# Minibinder mutations against a Francisella noatunensis recombinase family protein

The binder covers a surface where a helix meets a neighboring β-strand in a recombinase family protein from Francisella noatunensis. Leucines and other nonpolar side chains fill the middle of this patch, with polar and charged residues around its rim. All structures and binding effects described here come from computation rather than measurement.

The target sequence, which may be one domain of the protein: MSQRIGYIRVSSKNQNLDRQLEVMQKYNVEKLFQEKISARDTNREQLKELLKYTREKDVVYVESYSRLARSTADLLSLLDQFNKKGFGLCIR

The starting design, a minibinder of 63 residues: PNNYNFDFEGLTLDELIEFRREILRALRDKKLSKEKRKRYTGYARMVGRQMPKTRIRLLKEQQ

Predicted starting complex, target first:
């Protein structure tokens, strides 16, 4: 049985947190990884933990691709990784 | 679908256009594996199907 996993990424000034949480609630996300981004620490620790936690046939939900990728080329590379590991991805 | 469960509903129209361009650019690489060529062709079709849905949503928001 697949699990619905969420990834959100916010800073202290990010007013899109409510939008991201709305997406997670709408799609009944069961496990949530939340990244807090600051000027001092841009390491995506929670994304790394998500990748360790996520299993084949699990589906990852994000509110926009910019939470995961910096460009469409980067998104294509990410899809290769998700495909290799058997993860689903829904950008809502 | 080719053993992937990807959904691009959350991309804007501009992002879908740019993503499709990126996919088509990658498909021009003669060194691209047969497996990747099949998957990327699928992604391009998925993006193409999403574009009219996103355009309709944008037009409704302009009311």
């Amino acid at each position: 049985m697949s699990q619905r996993i969420g990834y959100i990424r916010v800073s202290s000034k990010n007013q899109n947190l409510d939008r991201q949480l709305e997406v997670m609630q709408k799609y009944n996300v069961e496990k949530l990884f939340q990244e807090k981004i600051s000027a001092r620490d841009t390491n995506r620790e929670q994304l790394k933990e998500l990748l360790k936690y996520t299993r084949e046939k699990d589906v990852v939900y994000v509110e926009s691709y910019s939470r995961l990728a910096r460009s469409t080329a980067d998104l294509l590379s990410l899809l290769d990784q998700f495909n290799k590991k058997g993860f689903g991805l829904c950008i809502r | 679908p080719n053993n992937y469960n990807f959904d691009f509903e959350g991309l804007t129209l501009d992002e879908l256009i740019e993503f499709r361009r990126e996919i088509l650019r990658a498909l021009r690489d003669k060194k691209l594996s047969k497996e990747k060529r099949k998957r990327y062709t699928g992604y391009a079709r998925m993006v193409g199907r999403q574009m009219p849905k996103t355009r309709i949503r944008l037009l409704k928001e302009q009311q």

The binder's N-terminal loop runs beside the target strand, forming backbone hydrogen bonds with Leu89 and Ile91. Its first helix lies against the target's Tyr65 and the stretch from Thr72 to Leu79, while its second helix reaches from Leu76 to Asn83. Throughout, residues numbered 65 or higher belong to the target, and those with lower numbers to the binder. Each mutant is built on the best design so far and compared with it.

## F19L

Phe19, in the binder's first helix, rests against the target's Thr72, Leu75, Leu76 and Leu79. Binding is evaluated for F19L, which is predicted to help. Leucine reaches the same residues, so the gain may come from a smaller, nonplanar side chain fitting this leucine-rich surface more comfortably. The second helix also adjusts: Arg39 moves from Asn83 toward Lys84, Tyr40 gives up its hydrogen bond to Asp80, and Tyr43 leaves Leu79. F19L is carried forward as the best design so far.

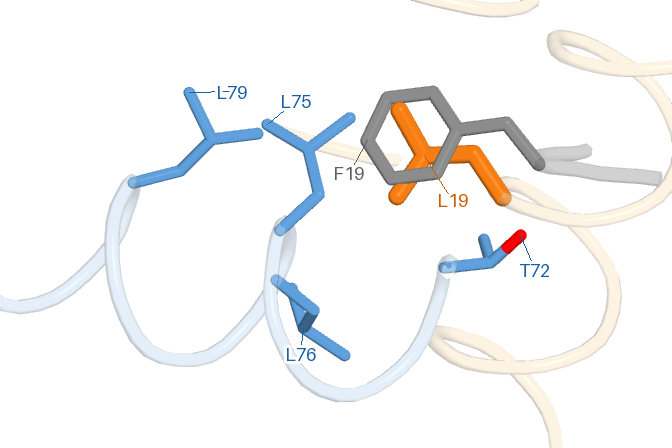
F19L beside the target's Thr72, Leu75, Leu76 and Leu79, with the old side chain in gray, the new one in orange and target residues in blue. These views use one predicted model apiece and draw its polar contacts as dashes; only those that persist from model to model count as bonds in the text.

## F6D

Phe6 extends from the binder's N-terminal loop to the target's Leu79, Phe82, Asn83 and Leu89. Owing to F6D, the modelled complex weakens greatly. Aspartate finds no lasting partner, and the nearby Tyr4 and Asn5 lose their touch on Asn83 and Gly88. A short, charged side chain is costly to bury and cannot replace a ring in a largely nonpolar pocket, so the loop probably loses an anchor. Phe6 stays.

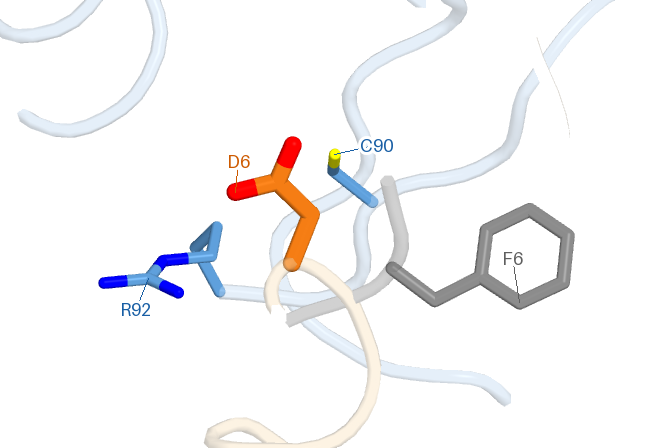
F6D with the old binder superimposed on the new pose, showing the target's Cys90 and Arg92.

## E15Q

Glu15, in the first helix, leans on the target's Tyr65. With E15Q, predicted target engagement is comparable to that of the best design so far. Glutamine keeps the Tyr65 contact, although Leu19 slips away from Thr72. Because the amide preserves glutamate's shape while removing its charge, the charge appears to matter little here. The mutation is not kept.

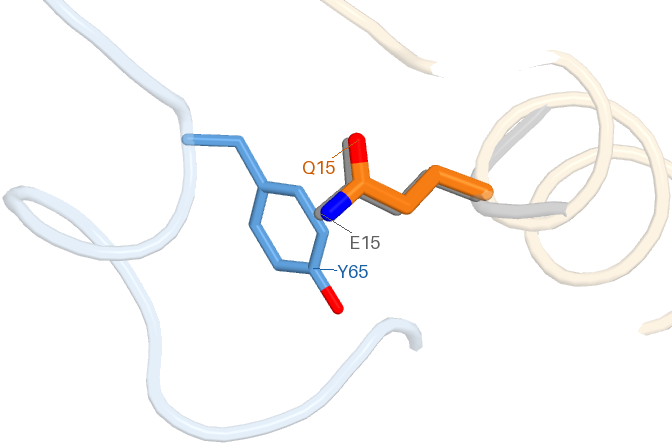
E15Q next to the target's Tyr65.

## E18F+K53I

Glu18 in the first helix touches the target's Thr72, whereas Lys53 in the second has no regular contact with the target. Evaluated together, E18F+K53I hurt predicted binding. Phe18 still meets only Thr72, and Ile53 remains clear of the target, while Leu19 loses Thr72 and Asn5 loses Gly88. Both mutations replace charged groups with hydrophobic ones without gaining a partner, which may be unfavorable, but their effects cannot be separated. Neither is kept.

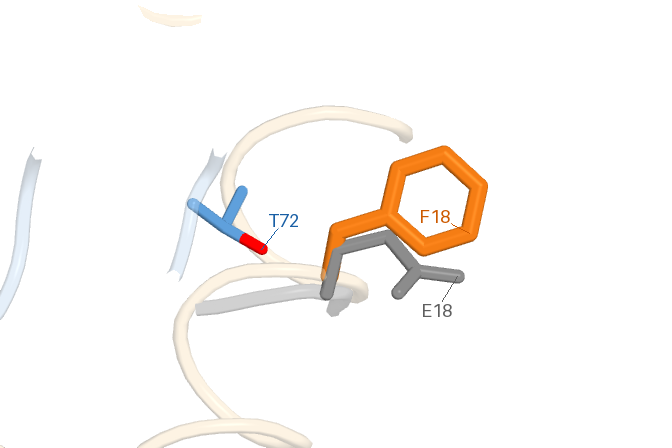
E18F, from the mutant E18F+K53I, beside the target's Thr72.

## E18D

This mutation shortens Glu18, the neighbor of the target's Thr72, by a methylene group while preserving its charge. With E18D, the computed complex holds about as well as before. Aspartate still touches Thr72, and the other contacts are unchanged, suggesting that glutamate's full reach is unnecessary. The design retains Glu18.

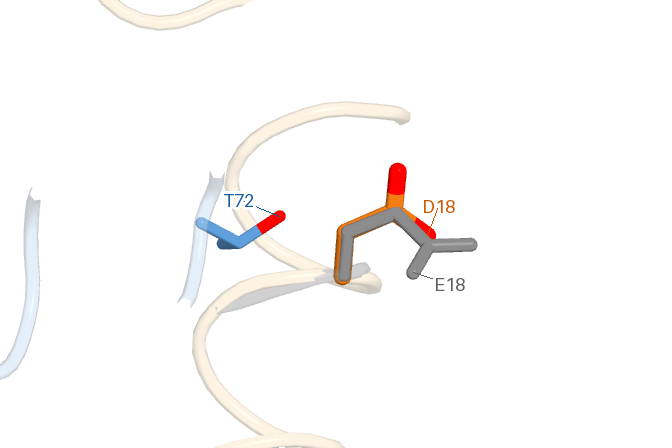
E18D alongside the target's Thr72.

## K38E

Lys38 lies in the second helix and makes no persistent contact with the target. The charge reversal K38E leaves predicted engagement at about the same level. Glutamate does not reach the target either, and the interface is undisturbed, as would be expected for a position outside the binding surface. The mutation is not carried forward.

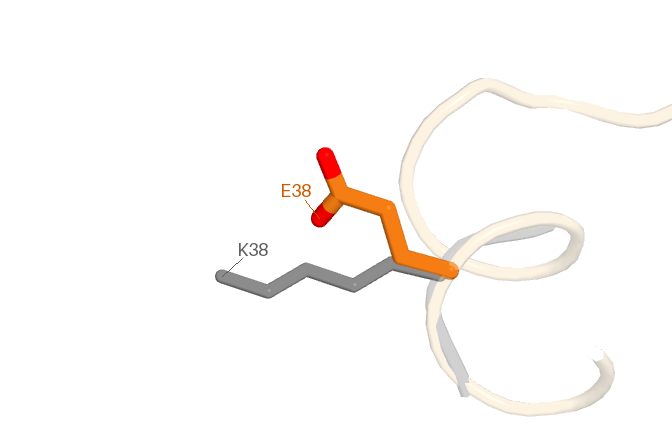
K38E, with no target residue near enough to be drawn.

## E18S

Here Glu18, which lies against the target's Thr72, gives way to a small, uncharged side chain. In the predictions, E18S neither helps nor hurts binding. Serine stays against Thr72 and forms a hydrogen bond to it, while Leu19 loses Leu75. A hydrogen bond at the rim may gain little because water can satisfy the same groups. Together with E18D, this suggests that position 18 accepts a range of polar residues. Glu18 remains.

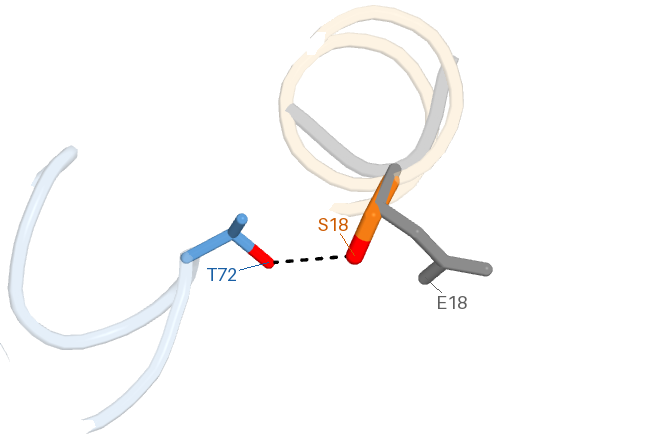
E18S and the target's Thr72.

## G42S+P52A

Gly42 and Pro52 both sit in the second helix, and neither touches the target consistently. With G42S+P52A, the modelled complex is about as strong as before. The new side chains also stay off the target, and the only contact lost is between Asn5 and Gly88. Replacing glycine and proline often stabilizes a helix, but any such effect brings no evident advantage here. The pair is set aside.

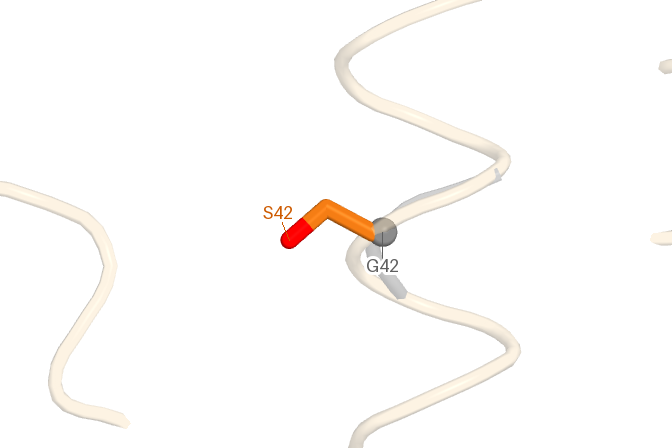
G42S, from the mutant G42S+P52A, with no target residue within drawing range.

## R39H

Arg39, in the second helix, forms a salt bridge with the target's Asp80 and also lies against the similarly charged Lys84. R39H reduces predicted engagement relative to the best design so far. Histidine hydrogen-bonds to Asn83 instead, and the salt bridge disappears. Tyr43 shifts from Asp80 toward Leu79, while Leu19 loses Leu76 and Leu79. Histidine is shorter and mostly neutral, so the loss of the ion pair and the disturbed packing probably outweigh any relief from repulsion by Lys84. Arg39 stays.

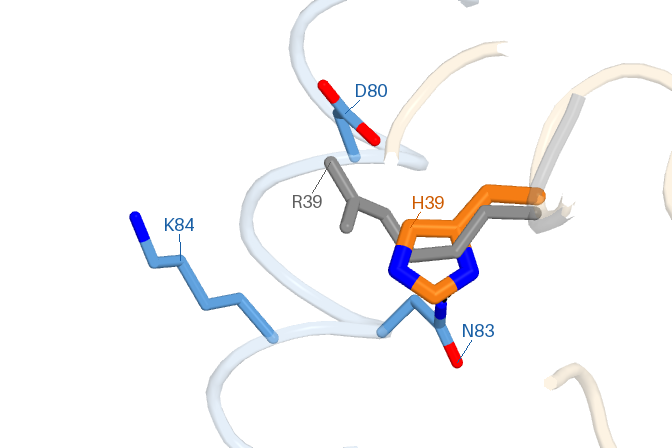
R39H among the target's Asp80, Asn83 and Lys84.

## E15L

Glu15, the contact for the target's Tyr65, now becomes a nonpolar residue. Evaluating E15L shows no clear change in predicted binding. Leucine touches Tyr65, and Leu19 loses Thr72, just as with E15Q. The aromatic ring seems content with the carbon portion of any of these side chains, and added hydrophobicity earns nothing obvious. The mutation is not kept.

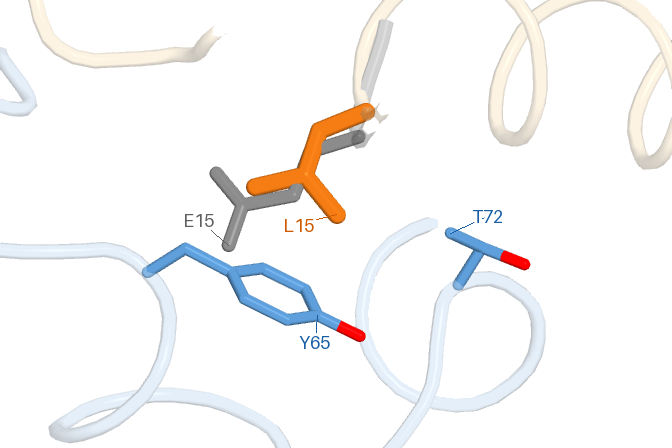
E15L near the target's Tyr65 and Thr72.

## E15Q+Y40F

Glu15 borders the target's Tyr65, and Tyr40 in the second helix lies across Leu76 and Asp80. Under E15Q+Y40F, the predicted strength of the complex stays much the same. Gln15 and Phe40 preserve those contacts. Since E15Q alone also makes little difference, the Tyr40 hydroxyl appears dispensable, consistent with its hydrogen bond to Asp80 having already gone in the F19L design. Neither mutation is carried forward.

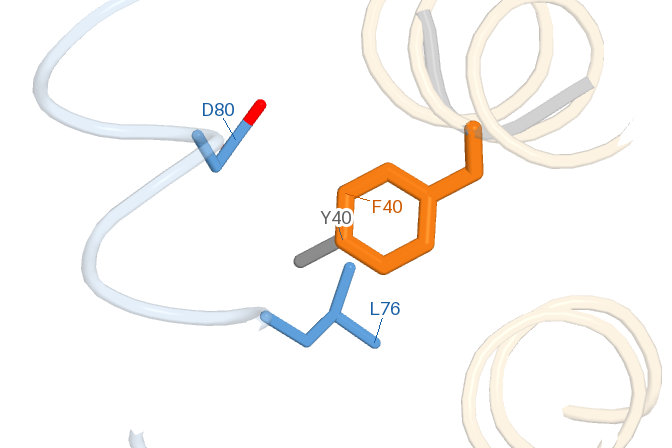
Y40F, from the mutant E15Q+Y40F, beside the target's Leu76 and Asp80.

## E22I

Glu22, farther along the first helix, meets the target's Thr72 and Ala73. With E22I, computed engagement falls below that of the best design so far. Isoleucine keeps these partners and adds Leu76, but Leu19 loses both Leu76 and Leu79. A nonpolar, branched side chain may change how the helix sits, gaining contact at the edge at the expense of the center. Glu22 is retained.

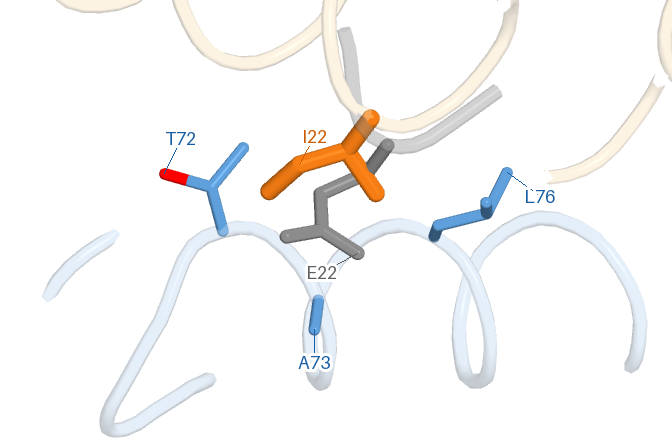
E22I with the target's Thr72, Ala73 and Leu76.

## L11M+Y43W

Leu11, in the N-terminal loop, touches the target's Ile91. Tyr43, in the second helix, lies against Leu76, Asp80 and Asn83 and hydrogen-bonds to Asp80 and Asn83. Together, L11M+Y43W neither improve nor impair predicted binding. Met11 reaches Tyr65 as well as Ile91, while Trp43 adds Leu79 but lacks tyrosine's hydrogen bonds. Asp80 gains a salt bridge from Lys36 and a hydrogen bond from Tyr40, whereas Asn5, Glu9 and Leu19 each give up some packing. These gains and losses may cancel, and the share of each mutation is unknown. The pair is not kept.

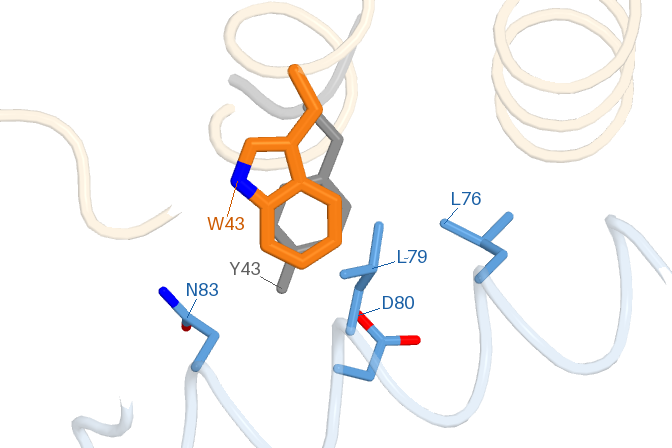
Y43W, from the mutant L11M+Y43W, facing the target's Leu76, Leu79, Asp80 and Asn83.

## F6Y

This mutation adds a hydroxyl to Phe6, whose ring sits among the target's Leu79, Phe82, Asn83 and Leu89. Owing to F6Y, the complex is predicted to weaken. Tyrosine stays in the pocket and hydrogen-bonds to the backbone of Leu79 and Asn83. However, Leu19 loses Leu79, and Tyr43 loses its hydrogen bond to Asn83. Accommodating the hydroxyl may displace these neighbors. With F6D, this points to a pocket that prefers a fully nonpolar side chain, and Phe6 remains.

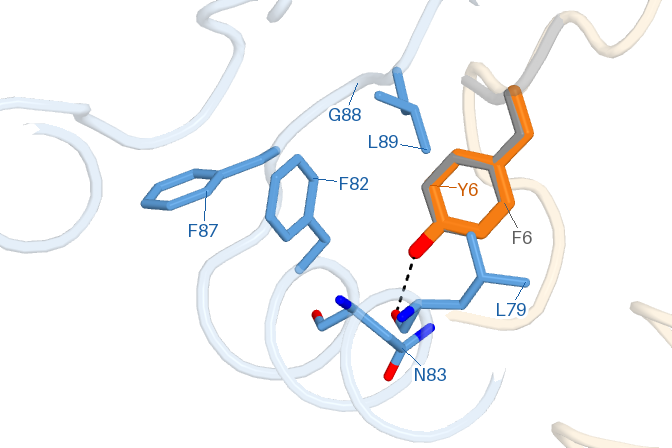
F6Y surrounded by the target's Leu79, Phe82, Asn83, Phe87, Gly88 and Leu89.

## E15W+E22L

Both positions lie in the first helix, Glu15 against the target's Tyr65 and Glu22 against Thr72 and Ala73. E15W+E22L lowers predicted engagement. Trp15 hydrogen-bonds to Tyr65 and spreads over Ser71, Thr72 and Leu75, and Leu22 keeps glutamate's partners. Leu11 gains Leu75, but Leu19 loses Leu79 and Asn5 loses Gly88. The result resembles E22I and could reflect the loss of glutamate at 22, though the bulky tryptophan might equally unseat the helix. Neither mutation is isolated, and neither is kept.

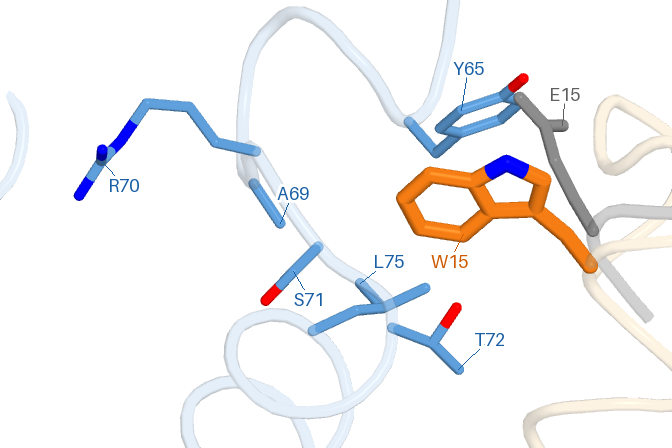
E15W, from the mutant E15W+E22L, with the target's Tyr65, Ala69, Arg70, Ser71, Thr72 and Leu75.

## I23W

Ile23 sits a helical turn beyond Leu19 and touches the target's Leu76. Evaluation of I23W predicts a large loss of binding. Tryptophan reaches Leu76 and Leu79, the very residues that Leu19 now loses, and Asn5 also parts from Gly88. The indole is probably too large for this space and wedges the first helix away from the target. Ile23 stays.

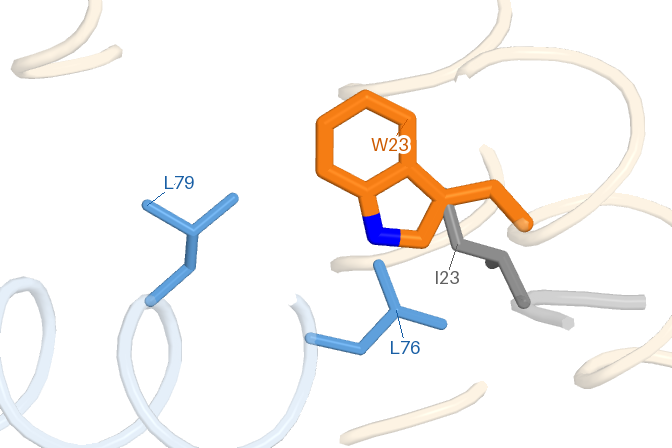
I23W against the target's Leu76 and Leu79.

## L11M+K31R

Leu11 rests on the target's Ile91, while Lys31, in the loop between the binder's helices, has no sustained target contact. Owing to L11M+K31R, the modelled complex strengthens. Met11 still touches only Ile91, and Arg31 stays away from the target, so the contacts do not explain the gain. L11M brings no clear benefit when paired with Y43W, and neither mutation is tested alone, so the credit belongs to the pair. Both are carried forward.

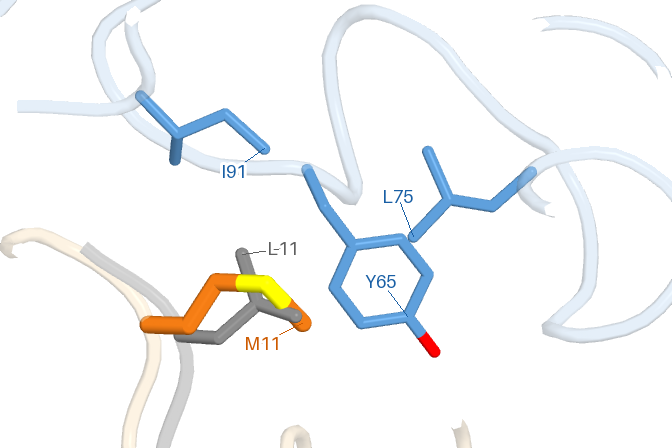
L11M, from the mutant L11M+K31R, near the target's Tyr65, Leu75 and Ile91.

## L11M+F19L+K31R

The best design overall carries L11M+F19L+K31R. It is predicted to bind better than the starting design, and its interface is modelled with confidence.

Its sequence: PNNYNFDFEGMTLDELIELRREILRALRDKRLSKEKRKRYTGYARMVGRQMPKTRIRLLKEQQ

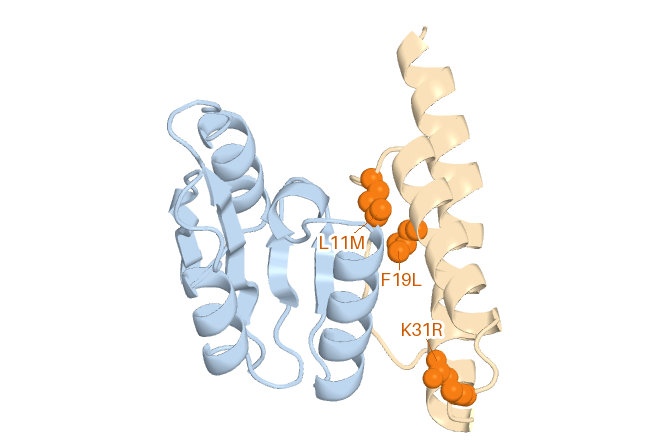
The whole final complex, with the target in pale blue, the binder in pale orange and the side chains changed by L11M+F19L+K31R as orange spheres.

## What this target wants from a binder

The predictions favor a loop paired with the target strand and modestly sized nonpolar side chains against the target helix. Binder residues Asn5, Asp7 and Gly10 supply the backbone hydrogen bonds to Leu89 and Ile91, and Asp7 forms a salt bridge with Arg92, although no mutant tests these positions. Phenylalanine at 6 is preferred in the pocket by Leu79, Phe82 and Leu89. Leucine is favored over phenylalanine at 19, and isoleucine strongly over tryptophan at 23. Methionine at 11, against Ile91, is favored in combination with arginine at 31.

Around this center, the predictions favor arginine at 39 to pair with Asp80, and glutamate at 22 beside Thr72 and Ala73. Aromatic residues at 40 and 43 cover Leu76 and Asp80, with some apparent freedom in the choice of ring. Position 15 tolerates glutamine or leucine, position 18 tolerates smaller polar residues, and the mutations tried at 38, 42 and 52 make little difference.

The changes to avoid are polar groups at 6, bulk at 23, loss of the salt bridge at 39 and, probably, branched nonpolar residues at 22. New contacts deserve caution when they displace existing ones: every mutant in which the binder's Leu19 loses the target's Leu79 is predicted to bind less well, even when the new side chain gains partners of its own.